# Fitting a helical minibinder to phosphopantetheine adenylyltransferase

How can one small protein cover exposed leucines while also satisfying the charged and polar groups beside them? This site on phosphopantetheine adenylyltransferase from Gammaproteobacteria poses that problem, since burying hydrocarbon is generally favorable but burying an unpaired charge is costly.

Target sequence: MITVIYPGTFDPITNGHLDIIQRTARLFPNVLVAVASNPNKKPLFDLATRVELVKQAVAHLPNVTVVGFLDLLADVVKERNITAIIRGVRSASDFDYELQLAHLNRLLTNGVESLFFPPSERWSYVSSTMIREIHLHHGDVSQLVPEVVFHALQNLKK

Starting binder, a three-helix design of 65 residues: SRAEREVAMLAAVMKEFGLKNYDELDAMLRRIKRHEEETSTDSSADIVAVAELLLRMLARARARQ

The predicted pose of the binder on its target:
Amino acid sequence: MITVIYPGTFDPITNGHLDIIQRTARLFPNVLVAVASNPNKKPLFDLATRVELVKQAVAHLPNVTVVGFLDLLADVVKERNITAIIRGVRSASDFDYELQLAHLNRLLTNGVESLFFPPSERWSYVSSTMIREIHLHHGDVSQLVPEVVFHALQNLKK
Amino acid sequence: SRAEREVAMLAAVMKEFGLKNYDELDAMLRRIKRHEEETSTDSSADIVAVAELLLRMLARARARQ
């Protein structure tokens, strides 16, 4: 059975991420959304919270599973017999680095390929970084993130 | 062996990217890390983790020379 992986930090998951997950879930029988620890940045939400928020956001998708991981993505790919890695790409400059990563991951996983999804037009400017910046400045992100994420952000402000 | 697998991986990466020696590989990997650090994107920690892994392999390979 084919399983594809969609990795990211999801700090937090946005409607742009959810759009890609939903499009992926329509194309493949099993989708593993893999939430990276990201120890080199200080996250807005800890790993356990990010995993839970993603789980709630995708609960309506029966073929989507969510895990957190601490190690190298290539190790998760090999351990779980992943067929392909799904990546979102928003700009040409990001694509150059995504191509480098795709080549490296192919070598590290003995041939697992990366597939690239551009954002839907509606979500082309939405990123976790933008959400965190708007939140820092007390802006309203309710239309840009899943409802559970909006509530989680509100709880941080209390 | 682990050492043999690591040298083979480094060679495969150098071949894929047209790199002539370990100094060029080191420079490429550090440039990748720097780009990730300088952008405010949602780019995944994956590329940094891969670059760090390969830099550790490279350090070990250099130590054996």
């Amino acid at each position: 059975m084919i399983t594809v992986i969609y990795p990211g930090t999801f700090d937090p998951i946005t409607n742009g991420h959810l759009d890609i997950i939903q499009r992926t879930a329509r194309l493949f029988p099993n989708v593993l959304v893999a939430v990276a620890s990201n120890p080199n940045k200080k996250p807005l939400f800890d790993l356990a919270t990010r995993v839970e928020l993603v789980k709630q956001a995708v609960a309506h998708l029966p073929n989507v599973t969510v895990v957190g991981f601490l190690d190298l993505l290539a190790d998760v790919v090999k351990e779980r017999n992943i067929t392909a890695i799904i990546r979102g790409v928003r700009s040409a400059s990001d694509f150059d680095y995504e191509l480098q990563l795709a080549h490296l991951n192919r070598l590290l996983t003995n041939g697992v390929e990366s597939l690239f999804f551009p954002p839907s037009e509606r979500w082309s400017y939405v990123s976790s970084t933008m959400i965190r910046e708007i939140h820092l400045h007390h802006g309203d992100v309710s239309q840009l993130v899943p409802e559970v994420v909006f509530h989680a952000l509100q709880n941080l402000k209390k | 062996s682990r050492a043999e697998r690591e040298v083979a991986m480094l060679a495969a990466v150098m071949k894929e990217f047209g790199l002539k020696n370990y100094d060029e590989l080191d420079a490429m990997l550090r440039r990748i890390k720097r780009h990730e650090e300088e952008t405010s994107t949602d780019s995944s920690a994956d590329i940094v983790a891969v670059a760090e892994l390969l830099l550790r392999m490279l350090a070990r390979a250099r130590a054996r020379q």

All structures and outcomes here are computed predictions, untested by experiment. Each step mutates the parent sequence, meaning the best binder so far, and its mutations are carried forward only if they improve on it.

## Step 1: D42N and L54M

What follows from neutralizing a loop aspartate and swapping a helix 3 leucine for methionine? The variant scores far below the parent sequence. Binder D42 had hydrogen-bonded to target S128 and T129, while L54 lay against target L104. The model cannot place the variant reliably, and either mutation could be responsible.

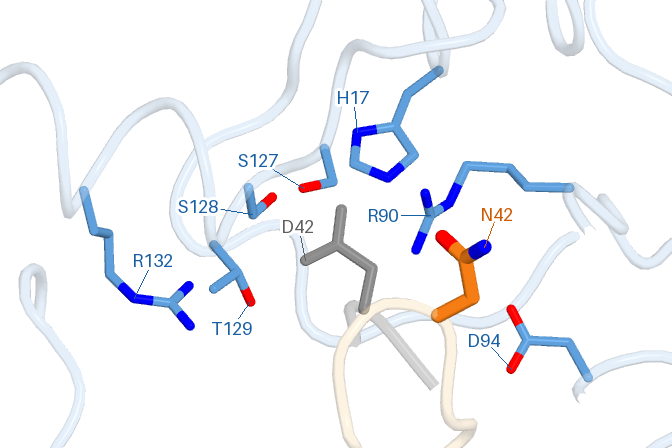
D42N is overlaid on the earlier pose near target S127, S128 and T129, with the old side chain gray, the new one orange and target residues blue. Each close-up shows one of several predicted models, with close polar atoms joined by dashes; the description keeps to bonds found in a majority of the models.

## Step 2: V13D and H35M

How do aspartate in helix 1 and methionine in helix 2 fare? They are computed to be strongly unfavorable, leaving no dependable binding geometry. Binder V13 had rested on target L104 and L107, and H35 on target Y97. Putting a charge among leucines is a plausible cause.

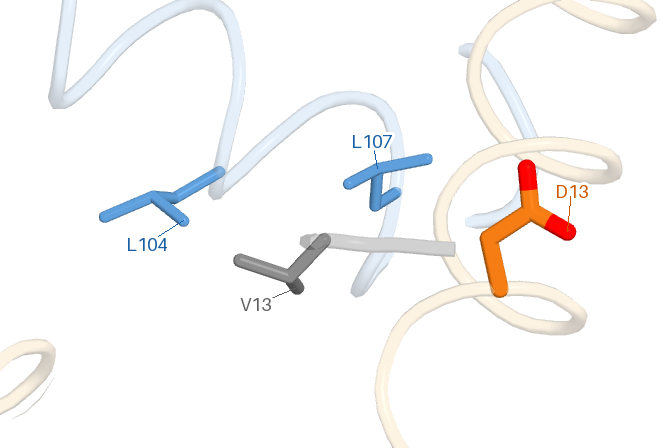
V13D is overlaid on the earlier pose beside target L104 and L107.

## Step 3: I32M and D46S

What if helix 2 gains a methionine while helix 3 gives up an acid? The variant scores about level with the parent sequence. Binder M32 keeps isoleucine's contacts with target Y97 and Q100 and adds L104, while S46 loses the salt bridge to target R87. The effects may be small, or may cancel.

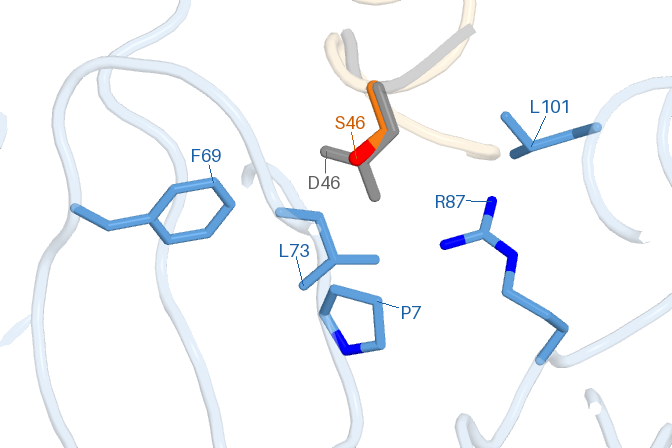
D46S is shown with target L73, R87 and L101.

## Step 4: H35Y, S40D and T41G

Does reworking helix 2 and the following loop matter? The modelled interface is about as good as before. Binder Y35 gains a hydrogen bond to target D94, and D40 bonds to target T129, but G41 loses threonine's backbone bond there. Contacts with target L72 and L101 also lapse, perhaps offsetting the gains.

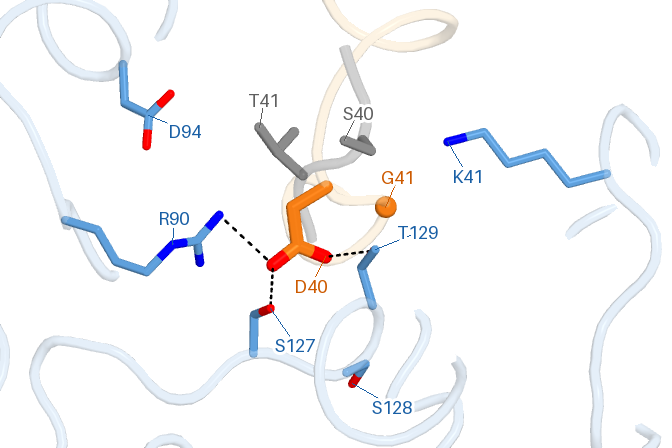
S40D and T41G appear near target K41 and T129.

## Step 5: F17V, R31Q and D42L

What comes of replacing a ring and two charges? The design is much less likely to bind, by the model, and its placement is uncertain. Binder F17 had covered target Q100, H103 and L104, whereas R31 only grazed target Y97. Valine has less reach, and leucine lacks aspartate's hydrogen-bonding side chain, so both may contribute.

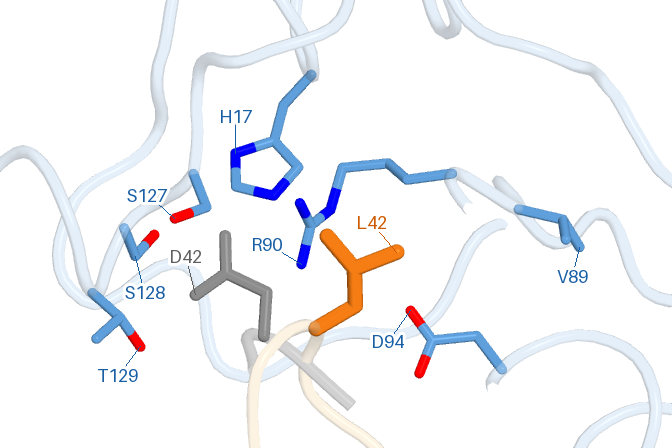
D42L is overlaid on the earlier pose near target S127, S128 and T129.

## Step 6: A12G and F17G

What do two glycines do in helix 1? They give a far poorer predicted binder, with no trustworthy docked arrangement. Binder A12 had only brushed target L107, so losing the F17 ring seems more consequential, although glycine may also loosen the helix itself.

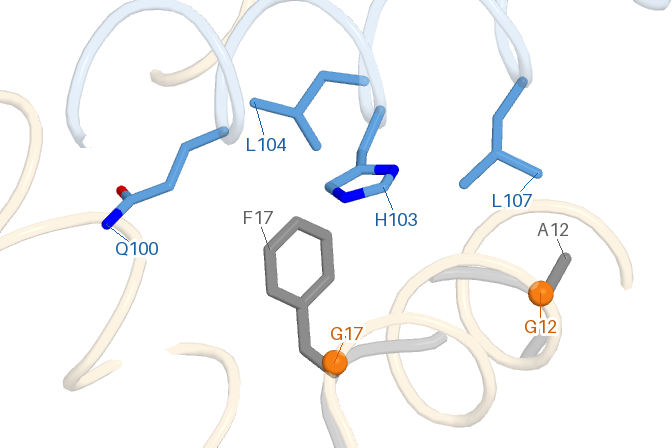
F17G and A12G are shown with target Q100, H103, L104 and L107.

## Step 7: I32F and L53H

Suppose two aliphatic side chains become rings? The modelled interface improves greatly, and this becomes the parent sequence. Binder F32 retains target Y97 and Q100 and reaches L104, while H53 takes leucine's place against target L72. Broader packing may help, but methionine also reached target L104 in step 3 without a net gain, so H53 may share the credit.

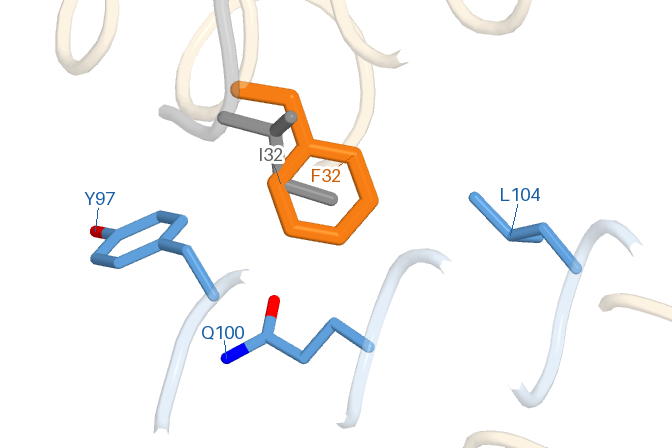
I32F is shown with target Y97, Q100 and L104.

## Step 8: F32W and E36Y

How does more aromatic bulk in helix 2 fare? The variant scores below the parent sequence. Binder W32 hydrogen-bonds to target Q100 but leaves target Y97, which the new Y36 only skims. Binder F17 also loses target H103, suggesting that the bulk shifts neighboring packing.

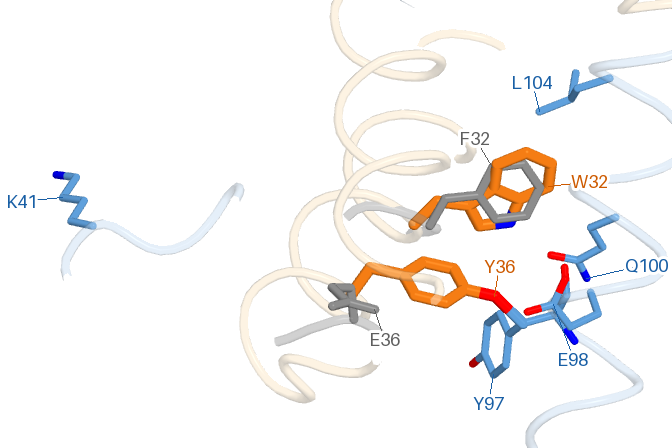
F32W and E36Y appear with target Y97, Q100 and L104.

## Step 9: F32I, D42P and D46S

What if isoleucine returns and two aspartates go? The modelled interface deteriorates sharply. Binder I32 loses target Y97 and L104, P42 loses the hydrogen bonds to target S128 and T129, and S46 cannot form the salt bridge to target R87. Since D46S was tolerated in step 3, the other mutations are likelier causes.

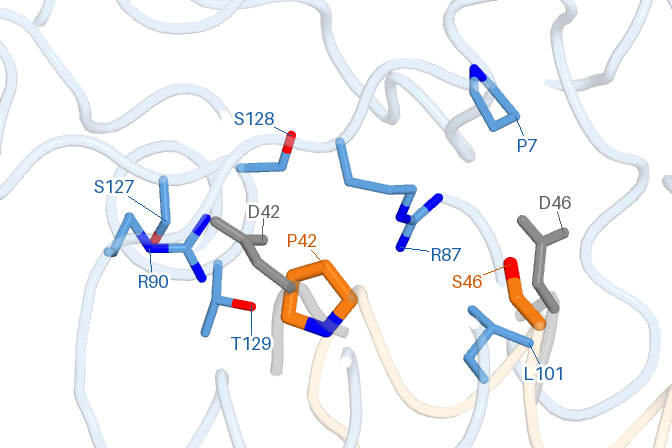
D42P and D46S are shown with target R87, R90, S128 and T129.

## Step 10: H35V, D42N and E52Q

What happens when two acids become amides and a histidine becomes valine? Predicted binding is essentially unchanged. Binder V35 still meets target Y97, Q52 loses a marginal contact, and N42 gives up the bonds to target S128 and T129. Those bonds therefore seem dispensable here, which cautions against blaming step 1 on D42N alone.

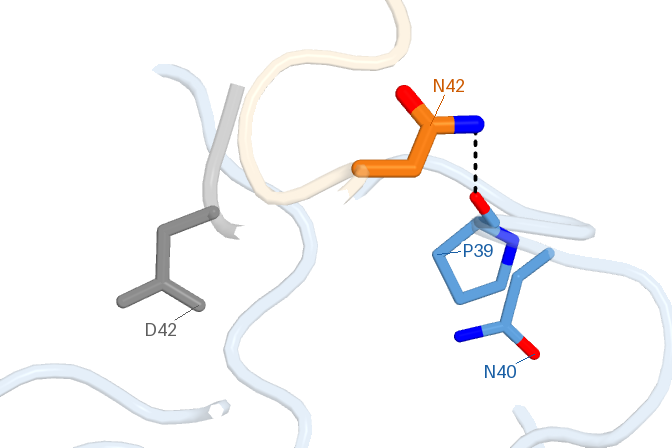
D42N is shown with target P39 and N40, the old binder overlaid on the new pose.

## Step 11: F32N and S40D

What about trading a ring for an amide while charging the loop? The pair is computed to be favorable and joins the parent sequence. Binder N32 leaves target L104 but keeps Y97 and hydrogen-bonds to Q100. Binder D40, where serine had no stable partner, forms salt bridges with target K41 and R132 and hydrogen bonds with T129. The backbones of binder E36 and T39 also engage target K41.

This network plausibly explains the gain. In step 4, with different companions, S40D formed no salt bridges and brought no net benefit.

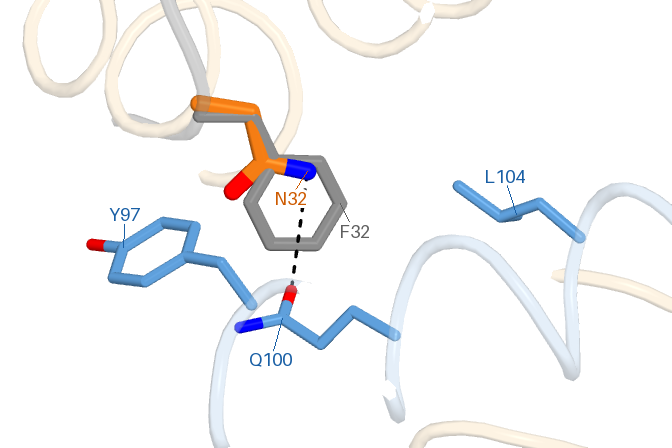
F32N is shown with target Y97, Q100 and L104.

## Step 12: K15A, M28F and E36G

What results from trimming two charged side chains and adding a ring? The variant is a much better predicted binder and becomes the parent sequence. Binder F28 lies against target Q100, which methionine scarcely reached. Position 15 has no lasting contact before or after, and G36 loses the backbone bond to target K41. The ring may help, but these contacts do not fully explain so large a gain.

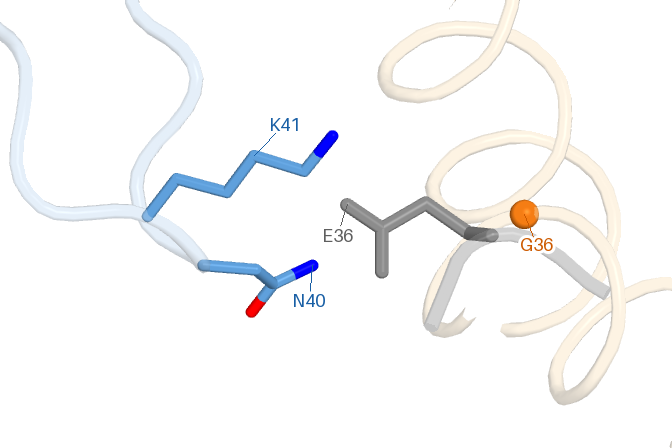
E36G appears near target N40 and K41.

## Step 13: M9F, S44R and V50A

What if two side chains grow while another shrinks? The variant scores far below the parent sequence and cannot be docked with confidence. Binder M9 had contacted target L107 and L108, and V50 had nestled among target L101, L104 and L108. Alanine may leave a cavity, phenylalanine may crowd, and R44 may repel nearby target K41.

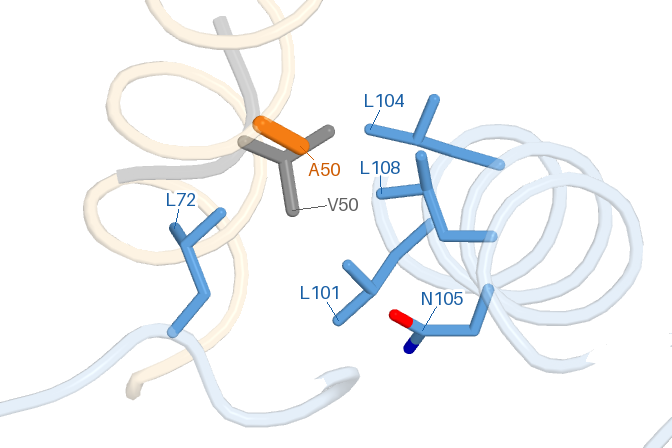
V50A is shown with target L101, L104 and L108.

## Step 14: M9L and V50F

And if position 50 grows instead, alongside leucine at 9? The combination is computed to be highly unfavorable. Binder L9 preserves methionine's contacts, whereas F50 keeps target L104 and L108 but loses L101. The ring probably fits poorly in the space valine occupied.

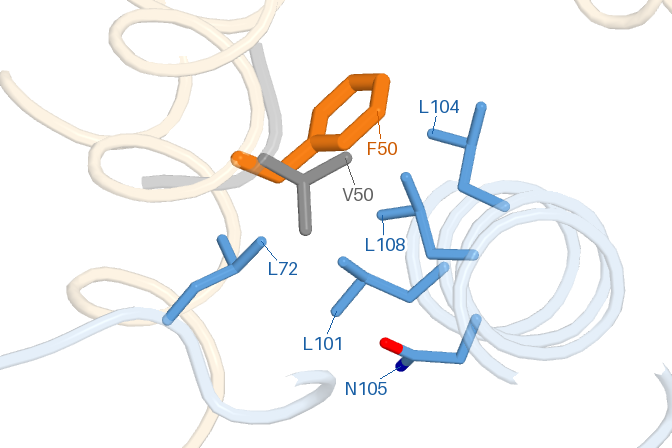
V50F is shown with target L101, L104 and L108.

## Step 15: R2K, F17V and R31K

How does valine at 17 fare alongside two swaps that preserve charge? The design is far less likely to bind, by the model. Binder V17 loses all of phenylalanine's steady contacts, and new packing by A12 and L54 does not compensate. Positions 2 and 31 engage the target little or not at all either way, pointing to F17V.

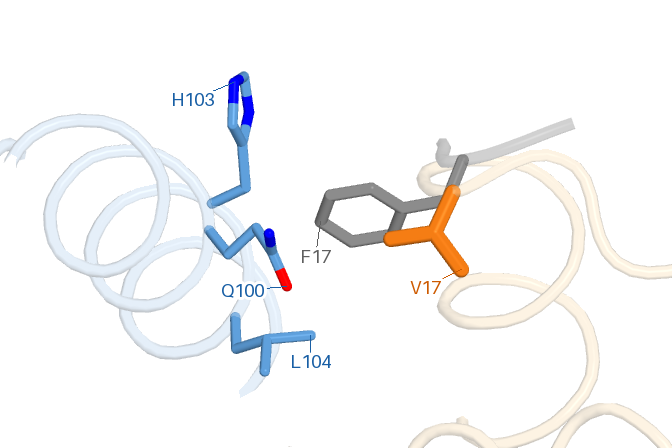
F17V appears with target Q100, H103 and L104.

## Step 16: M9L and T39S

What does leucine at 9 do when paired with a small loop change? The variant scores about the same as the parent sequence. Binder L9 keeps target L107 but not L108, and S39 loses the backbone bond to target K41. This tolerance strengthens the case against V50F in step 14.

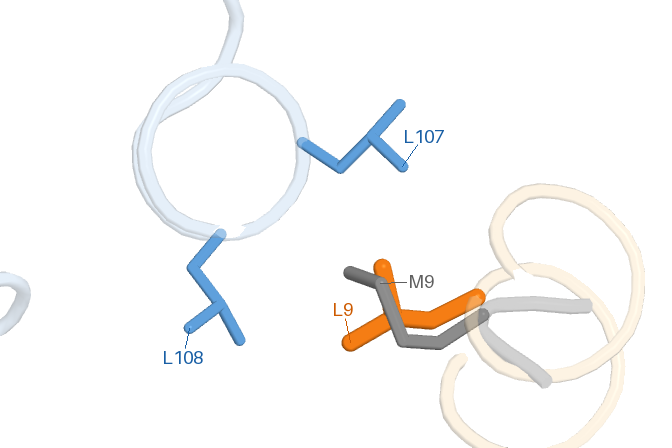
M9L is shown beside target L107 and L108.

## Step 17: F17Y, V48R and E52R

What do a ring hydroxyl and two arginines bring? The modelled interface deteriorates. Binder Y17 hydrogen-bonds to the backbone of target Q100 but loses H103. Positions 48 and 52 had only brushed target N40; R48 now rests on it and bonds to target N38, while R52 stays peripheral. Added hydrogen bonds may not repay lost packing and the cost of shedding water.

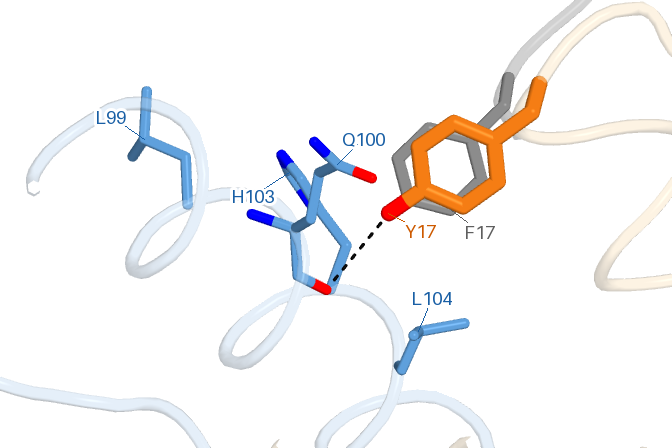
F17Y is shown with target Q100, H103 and L104.

## Step 18: E16L, R31Y and S43Y

Suppose three polar side chains become more hydrophobic? The result is a poorer predicted binder. Binder L16 loses glutamate's hydrogen bond to target H103 and salt bridge to R106. Binder Y43 trades a hydrogen bond to target E98 for packing on D94, Y97 and E98, while binder Y31 remains marginal. The lost polar pairings probably outweigh the added surface.

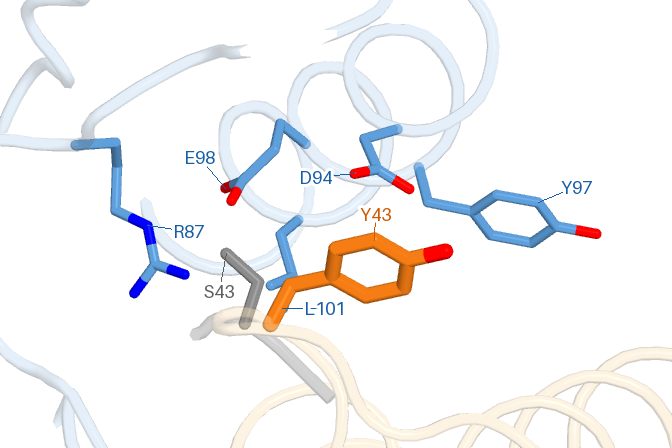
S43Y appears with target D94, Y97 and E98.

## Step 19: F17I and F28Y

What if one phenylalanine becomes isoleucine and another tyrosine? The variant scores far below the parent sequence. Binder Y28 stays on target Q100 and adds a hydrogen bond, but I17 retains only target L104. Binder V13 loses that leucine and E16 loses its salt bridge, suggesting that helix 1 sits less well without its ring.

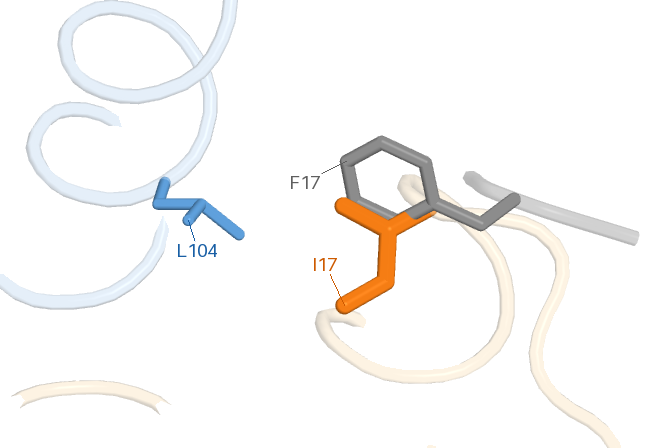
F17I is shown beside target L104, the old binder overlaid on the new pose.

## The resulting design

The best design comes from step 12 and differs from the start by K15A, M28F, I32N, E36G, S40D and L53H. It scores far above the starting binder, and its interface is predicted with confidence.

Final sequence: SRAEREVAMLAAVMAEFGLKNYDELDAFLRRNKRHGEETDTDSSADIVAVAEHLLRMLARARARQ

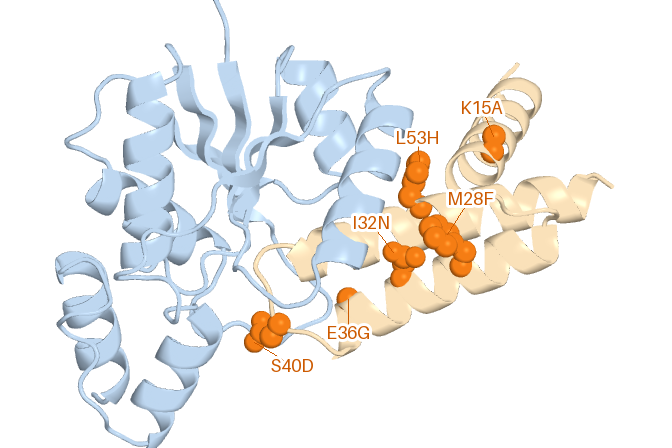
The final complex shows the target in pale blue and the binder in pale orange, with side chains that differ from the start as orange spheres.

## What this target wants from a binder

The predictions favor closely fitted nonpolar side chains over target L101, L104, L107 and L108, supplied by binder M9, V13, F17, I47 and V50. Phenylalanine at 17 has the strongest support, since every variant replacing it scores lower. Position 50 appears to need valine's modest size, while 9 can accept leucine. Nearby, the model favors designs with binder F28 on target Q100 and binder H53 on target L72.

Around this patch, the predictions favor matched polar partners: binder E16 with target H103 and R106, binder N32 with target Q100, binder S43 with target E98, and binder D40 with target K41, T129 and R132. Binder H35, D42 and D46 also make contacts but can be replaced in some combinations.

The model argues against charge at 13, glycines in helix 1, alanine or phenylalanine at 50, and trading paired polar groups for bulk. Because every step combines mutations, each of these preferences remains an inference.